# Designing an antibody Fv against hydrogenase assembly protein HypC

Target (residues written without a prefix): MCLAVPMKVIEIDGNQAKVEMGGTMRTVGLDIIDPLPKVGDYVIVHAGFVINIIDEAEAQVILQDFQQMFGDDYEALI

Starting Fv (heavy chain H: and light chain L:, each numbered sequentially): VH: EVQLVESGGGLVQPGGSLRLSCAASGFTHNYYYIHWVRQAPGKGLEWVASIFPFDGETYYADSVKGRFTISADTSKNTAYLQMNSLRAEDTAVYYCARDVLGLALVYWGQGTLVTVSS VL: DIQMTQSPSSLSASVGDRVTITCRASQSIGIDLAWYQQKPGKAPKLLIYSASRLLSGVPSRFSGSRSGTDFTLTISSLQPEDFATYYCQQNDNFPLTFGQGTKVEIK

In silico complex, binder last:
Amino acid sequence: MCLAVPMKVIEIDGNQAKVEMGGTMRTVGLDIIDPLPKVGDYVIVHAGFVINIIDEAEAQVILQDFQQMFGDDYEALI
Amino acid sequence: EVQLVESGGGLVQPGGSLRLSCAASGFTHNYYYIHWVRQAPGKGLEWVASIFPFDGETYYADSVKGRFTISADTSKNTAYLQMNSLRAEDTAVYYCARDVLGLALVYWGQGTLVTVSS
Amino acid sequence: DIQMTQSPSSLSASVGDRVTITCRASQSIGIDLAWYQQKPGKAPKLLIYSASRLLSGVPSRFSGSRSGTDFTLTISSLQPEDFATYYCQQNDNFPLTFGQGTKVEIK
């Protein structure tokens, strides 16, 4: 429940999106984000919802921090 | 390099107030909880409060609810702990900490001492 | 609220000993358990997260395991720098809760 992680939007269906990072896919809510993301956007997912849209460079910086801290298998934690 | 620095500790009488600050530097983003954890002299660790600055949601230990308020100013990369109605049992070193991925408290400050005594 | 019962409260050991510290959660927390090391006058330092995963840079002599609600920190061969107090912590739900700590002392 404390998870806040960058993911890439793969598909949007109404108030839900399929998002992906490192081969892990999740369905998340879009109920609290305005404007809505587009397919291909990077987003921050927290508590099952998209809370922000970020650019790829920002997403990569955040993911680099995770990799430095948790090693190459940090993606299994998402 | 990521760094957290607490300040605002000191000696205060019972019933008094203090405001602690936690200044953060070296962070690349603010998608983390900020936590306050305290440790009474010679005792264990006790979680006090948490905030998720992006949405402002807060959580408190029962021992401090109604007396302590956690807040954050993301423009200053600073979290605060407003401590009111202080009691002798609030005497502790107060640490601020940041989690990563909600998995554990990864970054810790050096702590600031609060002494509540007549 | 989830209580974390840690044992023992203290232990004495020699360099090279295998040390085991246990922590029991009062209800299921899955793998949402961390282990911290604290030396006098210093802030705690994260060792293990998600019950069994070592933080980058933590020596491999540290390991963590889970059986149900029982969690174990093991130091396979105690080193001089490992004399410290160890805490478990659950972060499955607020309020976040720590075990009471285990002081590992030189014999």
């Amino acid at each position: 429940m404390c998870l806040a992680v960058p993911m890439k939007v793969i598909e949007i269906d109404g108030n839900q999106a399929k998002v992906e990072m490192g081969g892990t896919m999740r369905t998340v809510g879009l109920d609290i984000i305005d404007p809505l993301p587009k397919v291909g956007d990077y987003v921050i997912v927290h508590a099952g919802f998209v809370i922000n849209i970020i650019d790829e460079a920002e997403a990569q910086v955040i993911l680099q921090d995770f990799q430095q801290m948790f090693g190459d298998d940090y993606e299994a934690l998402i | 390099e990521v760094q957290l620095v607490e300040s605002g500790g000191g000696l205060v009488q019972p019933g008094g107030s203090l405001r602690l600050s936690c200044a953060a530097s070296g962070f690349t983003h603010n998608y983390y909880y900020i936590h306050w954890v305290r440790q009474a002299p010679g005792k264990g660790l006790e979680w006090v409060a948490s905030i998720f600055p992006f949405d402002g949601e807060t959580y408190y230990a029962d021992s401090v609810k109604g007396r302590f308020t956690i807040s954050a100013d993301t423009s200053k990369n600073t979290a605060y702990l407003q401590m009111n109605s202080l009691r002798a049992e609030d005497t502790a070193v107060y640490y601020c900490a940041r989690d990563v991925l909600g998995l554990a408290l990864v970054y810790w400050g050096q702590g600031t001492l609060v002494t509540v005594s007549s | 609220d989830i209580q974390m019962t840690q044992s023992p409260s203290s232990l004495s050991a020699s360099v090279g000993d295998r040390v085991t510290i246990t922590c029991r959660a009062s209800q299921s927390i899955g793998i949402d358990l961390a282990w911290y090391q604290q030396k006098p006058g210093k802030a705690p330092k994260l060792l293990i997260y998600s019950a069994s995963r070592l933080l980058s840079g933590v020596p491999s002599r540290f390991s963590g395991s889970r059986s149900g609600t029982d969690f174990t920190l093991t130091i396979s061969s105690l080193q001089p720098e490992d004399f410290a107090t160890y805490y478990c912590q659950q972060n499955d739900n607020f309020p976040l809760t720590f075990g009471q700590g285990t002081k590992v002392e030189i014999k």

Every structure and binding outcome here is a computed prediction, not a measurement.

## Design 1: H:101 and H:103

Substituting L to Y at position H:101 and L to F at position H:103, both in CDR-H3, is predicted to weaken binding. H:Y101 gains a hydrogen bond to the I62 backbone but gives up L3 and F70. H:F103 adds L3 and F66 to its contacts, while H:V100 loses F66. The rings may crowd a hydrophobic patch that leucines already fit. The starting Fv remains the baseline.

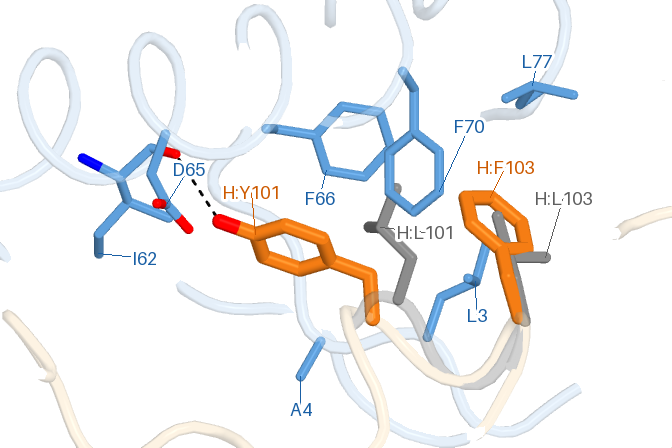
L to Y at H:101 and L to F at H:103 near L3, I62, F66 and F70, with old side chains gray, new ones orange and target residues blue. Here and below, any dashes link polar atoms that lie close in one sampled model; the discussion ignores those that don't recur across predictions.

## Design 2: H:31 and H:100

With Y to H at position H:31 (CDR-H1) and V to Y at position H:100 (CDR-H3), predicted affinity is lower. Histidine keeps the hydrogen bond to N52 but no longer reaches I62. H:Y100 bonds to the I62 backbone, yet neighboring H:L101 loses L3 and F70, and H:T28 loses its bond to D65.

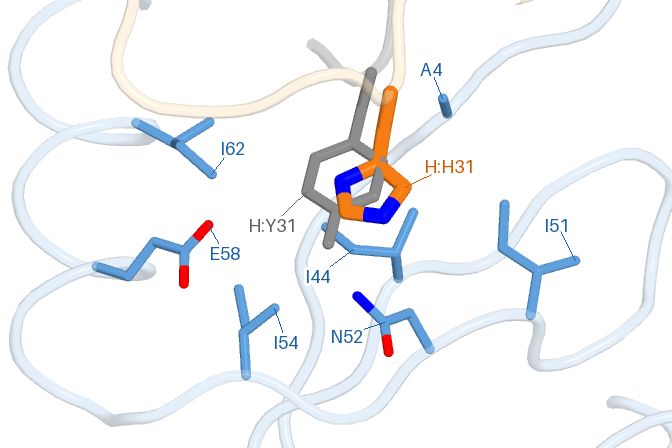
Y to H at H:31, shown with I44, I51, N52 and I62.

## Design 3: H:31 and L:91

The modelled interface deteriorates with Y to W at position H:31 and N to D at position L:91 (CDR-L3). Tryptophan still lies against I44, I51 and N52, but the N52 hydrogen bond and I62 contact disappear. L:D91 picks up M1. Tyrosine's shape and hydroxyl may suit this partly polar site better than a bulkier ring.

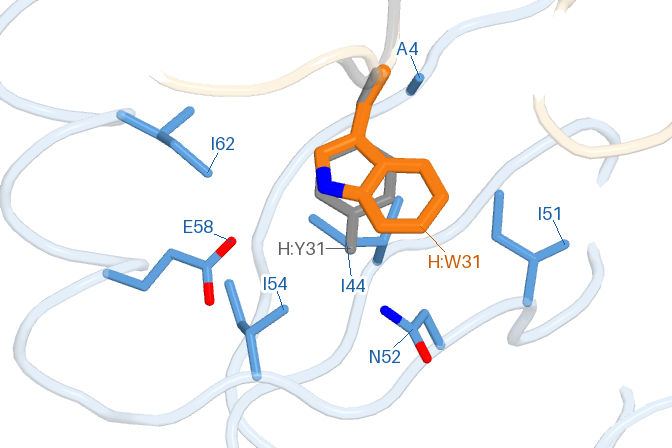
Y to W at H:31, beside I44, I51, N52 and I62.

## Design 4: H:99 and H:101

D to N at position H:99 (CDR-H3) and L to Y at position H:101 are together predicted to impair binding. Neither residue at H:99 makes a stable contact. H:Y101 trades V5 for L77, bonding to its backbone, while H:L103 loses L77. The tyrosine seems to take over a neighbor's contact instead of extending the interface.

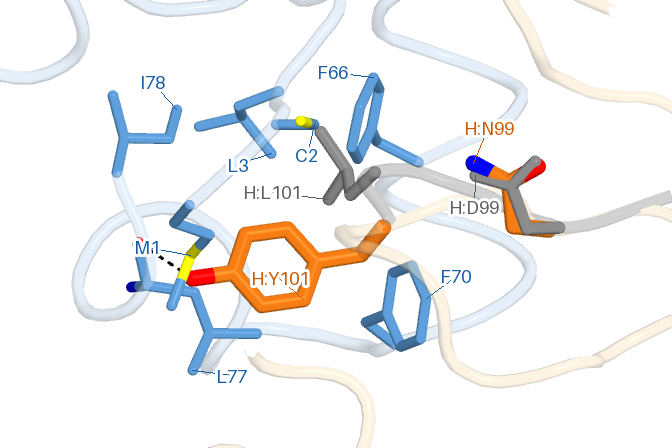
L to Y at H:101 and D to N at H:99, with L3, F66, F70 and L77.

## Design 5: H:99 and H:102

Predicted affinity is lower after D to W at position H:99 and G to F at position H:102. The tryptophan finds no steady partner. Where glycine only grazed C2, H:F102 meets L3, L77 and I78. However, H:L103 loses L77 and the salt bridge from L:R53 to D73 breaks, suggesting that the added bulk disturbs the fit nearby.

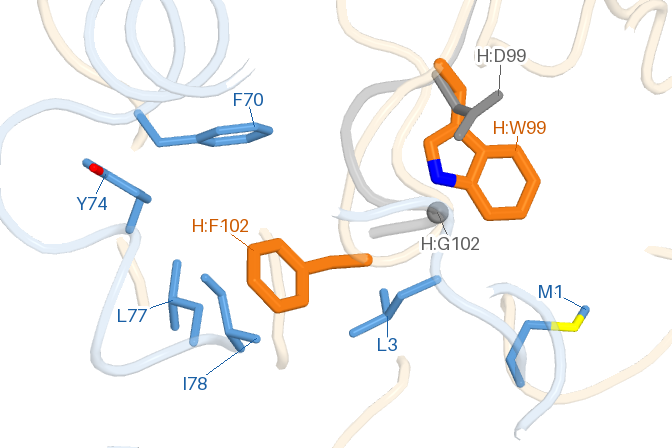
G to F at H:102 and D to W at H:99 near L3, L77 and I78, with the old binder laid onto the new pose.

## Design 6: L:49 and L:50

Combining Y to L at position L:49 (framework) with S to R at position L:50 (CDR-L2) is predicted to strengthen binding. L:L49 keeps F70 but releases L77. Serine hardly reached L77, whereas L:R50 rests against it and hydrogen-bonds to its backbone. L:R53 also gains a bond to the F70 backbone. Arginine's long, hydrogen-donating side chain plausibly suits exposed carbonyls at this end of the target, though neither substitution is tested alone. This design becomes the baseline.

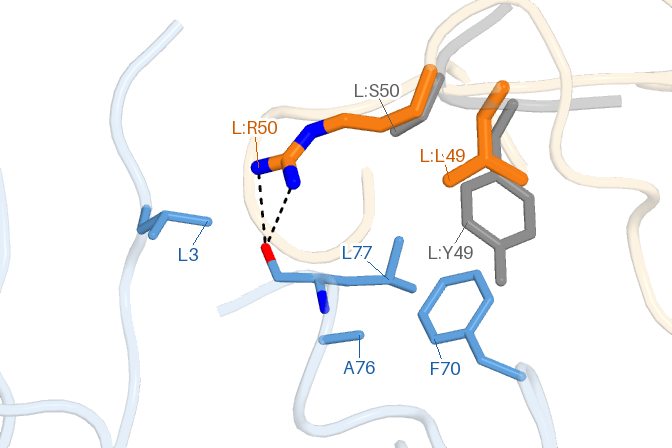
Y to L at L:49 and S to R at L:50, next to F70, A76 and L77.

## Design 7: H:101 and L:55

L to V at position H:101 plus L to V at position L:55 (CDR-L2) is predicted to weaken binding. H:V101 retains L3 and F66 but loses V5 and F70, and L:V55 holds only M69. Both shortened side chains let go of F70, a likely cost given how much hydrophobic surface its ring offers.

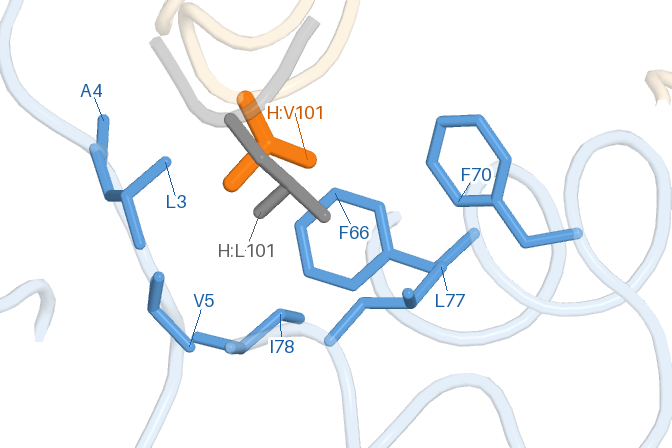
L to V at H:101, among L3, V5, F66 and F70.

## Design 8: H:53 and H:101

With P to V at position H:53 (CDR-H2) and L to V at position H:101, predicted affinity is about the same. Position H:53 has no steady contact before or after. This time H:V101 keeps all of leucine's partners, although H:L103 loses L77. Valine can apparently serve here in some contexts. The baseline stays unchanged.

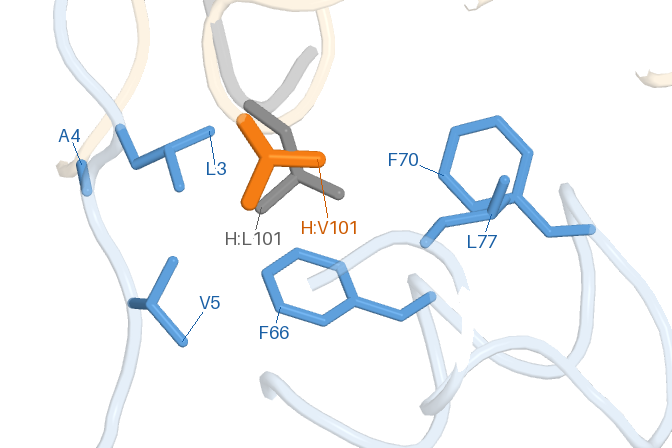
L to V at H:101, facing L3, V5, F66 and F70.

## Design 9: H:101 and H:102

When L to V at position H:101 accompanies G to S at position H:102, the modelled interface deteriorates. Valine now loses V5 and F66. H:S102 settles against M1, which glycine only brushed, but H:Y33 and H:H35 lose M1 and H:Y31 loses I51. Even a small side chain at H:102 may displace the target's N-terminus.

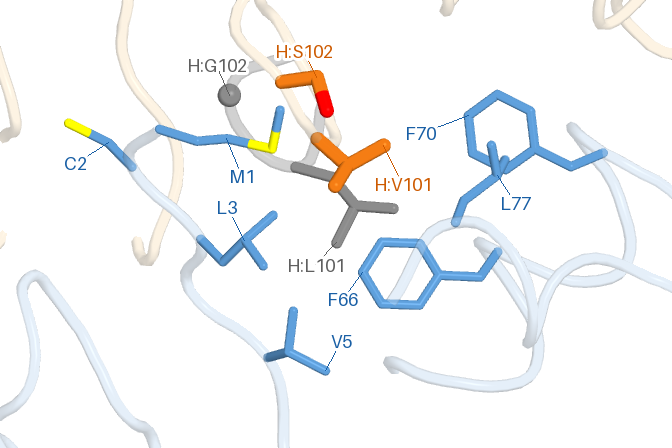
L to V at H:101 and G to S at H:102, around M1, L3, F66 and F70.

## Design 10: H:101 and L:55

Predicted affinity is far lower with L to N at position H:101 and L to R at position L:55. H:N101 bonds to the A4 backbone but abandons V5 and F70. L:R55 loses F70 and scarcely reaches M69, and the bond from L:R53 to F70 disappears. Polar groups probably pay to shed water here without replacing the leucines' packing.

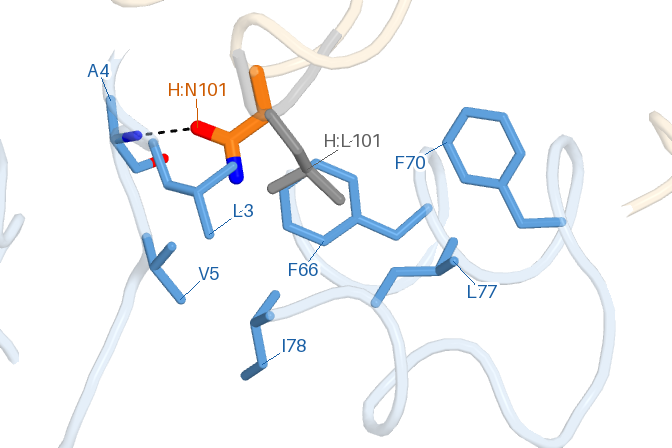
L to N at H:101, near L3, A4, V5, F66 and F70.

## Design 11: H:28 and H:31

T to Y at position H:28 (CDR-H1) and Y to R at position H:31 are predicted to impair binding severely. In the baseline, H:T28 touches V61, and H:Y31 bonds to N52 amid I44, I51 and I62. A charge among isoleucines could be costly, but the new pose is too uncertain for contacts to explain the result.

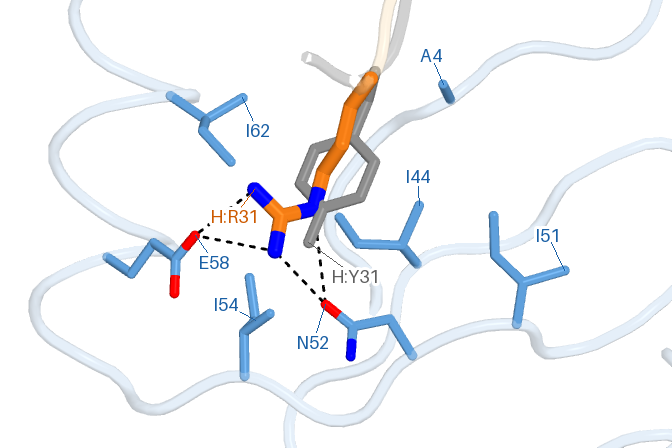
Y to R at H:31, with I44, I51, N52 and I62.

## Design 12: H:31 and H:52

The modelled interface deteriorates sharply with Y to I at position H:31 and F to L at position H:52 (CDR-H2). H:I31 touches only A4 and I44, and its side chain cannot hydrogen-bond to N52. H:L52 loses phenylalanine's hold on A4, H46 and I51, and H:Y33 stops packing against H46. These target strands seem to need the reach of aromatic rings.

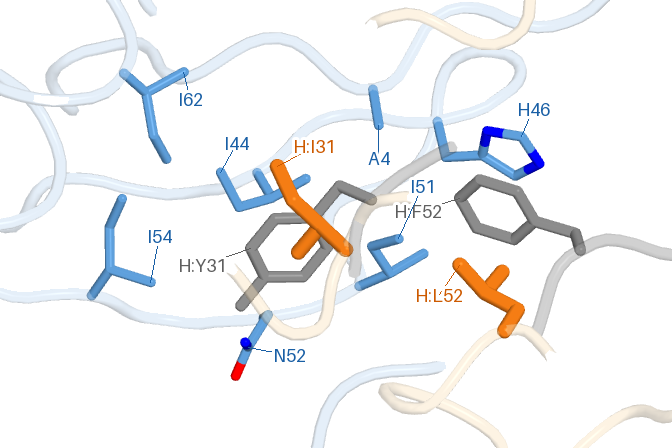
Y to I at H:31 and F to L at H:52, by A4, I44, H46, I51 and N52.

## Design 13: H:53 and L:49

P to V at position H:53 and L to Y at position L:49 are predicted to improve binding. The restored tyrosine keeps F70, adds A76 and hydrogen-bonds to D73, which leucine's side chain cannot do. H:V53 still has no steady contact, so any effect is probably indirect. Elsewhere, D65 gains a hydrogen bond from H:H29 and a salt bridge from H:R98, while H:V100 loses M69 and H:L101 loses L3. Both substitutions carry into the new baseline.

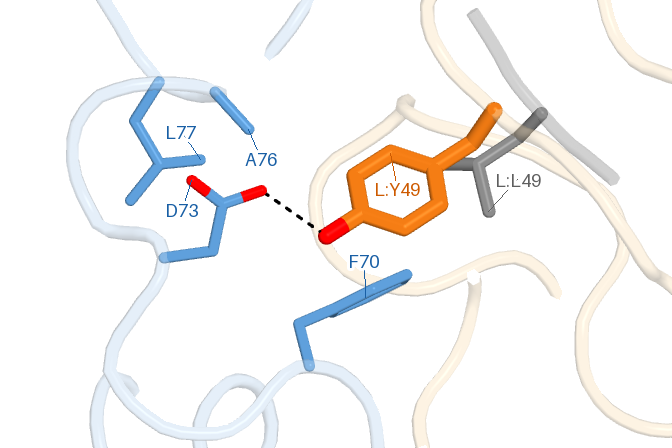
L to Y at L:49, alongside F70, D73 and A76.

## Design 14: L:55 and L:92

L to V at position L:55 with D to E at position L:92 (CDR-L3) is predicted to weaken binding. Valine loses steady contact with both M69 and F70, again suggesting that it is too short. L:E92 forms a backbone hydrogen bond with M1, which aspartate only skimmed, but H:L101 loses its backbone bond to A4.

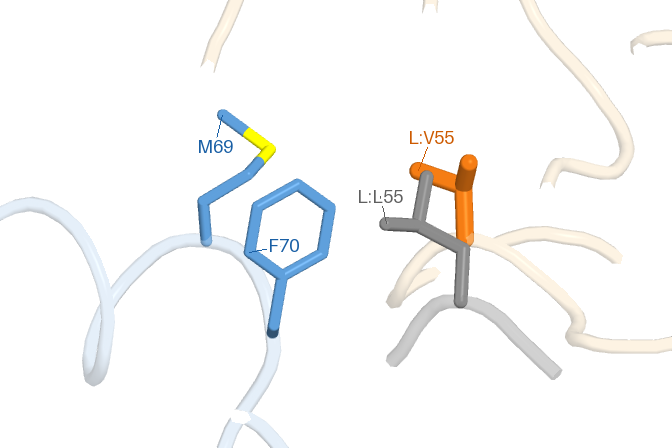
L to V at L:55, opposite M69 and F70.

## Design 15: H:99 and L:96

After D to Q at position H:99 and L to Y at position L:96 (CDR-L3), predicted affinity is much lower. In this baseline H:D99 lies against M1 and L:L96 grazes it. Neither replacement holds M1, and H:Y33 and H:H35 lose it too. The larger side chains may close off the pocket for the N-terminus.

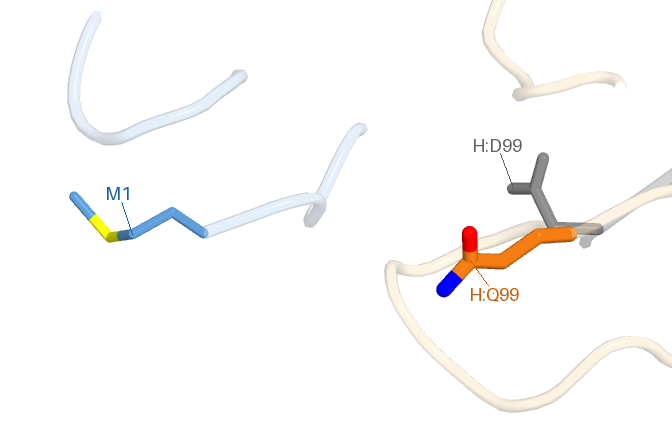
D to Q at H:99, shown with M1.

## The resulting Fv

Design 13 is the best overall, with a confidently modelled interface and far higher predicted affinity than the start. Its net substitutions are P to V at position H:53 and S to R at position L:50.

Final sequence: VH: EVQLVESGGGLVQPGGSLRLSCAASGFTHNYYYIHWVRQAPGKGLEWVASIFVFDGETYYADSVKGRFTISADTSKNTAYLQMNSLRAEDTAVYYCARDVLGLALVYWGQGTLVTVSS VL: DIQMTQSPSSLSASVGDRVTITCRASQSIGIDLAWYQQKPGKAPKLLIYRASRLLSGVPSRFSGSRSGTDFTLTISSLQPEDFATYYCQQNDNFPLTFGQGTKVEIK

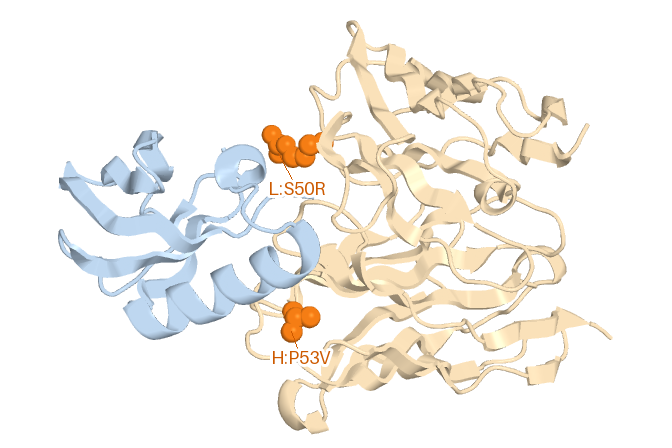
The final complex, with HypC pale blue, the Fv pale orange and side chains that differ from the start as orange spheres.

## What HypC wants from a binder

The predictions favor aliphatic side chains against the target's hydrophobic helical face: H:V100, H:L101, H:L103 and L:L55 together cover F66, M69, F70 and L77. On the strands, they favor aromatics, with H:Y31 bonding to N52, H:Y33 bonding to H46, and H:F52 and H:F54 covering I51.

Around this core, the favored partners are hydrogen-bond donors and positive charges: H:H29 and H:R98 for D65, L:Y49 and L:R53 for D73, and L:R50 for the backbone around A76 and L77. M1 appears to need its pocket beside H:Y33, H:H35 and H:D99 left open.

Because substitutions came in pairs, individual blame is uncertain. Still, the predictions argue against replacing H:Y31, shortening L:L55, adding bulk to CDR-H3, or putting polar side chains against F66 and F70, even when doing so offers a new hydrogen bond.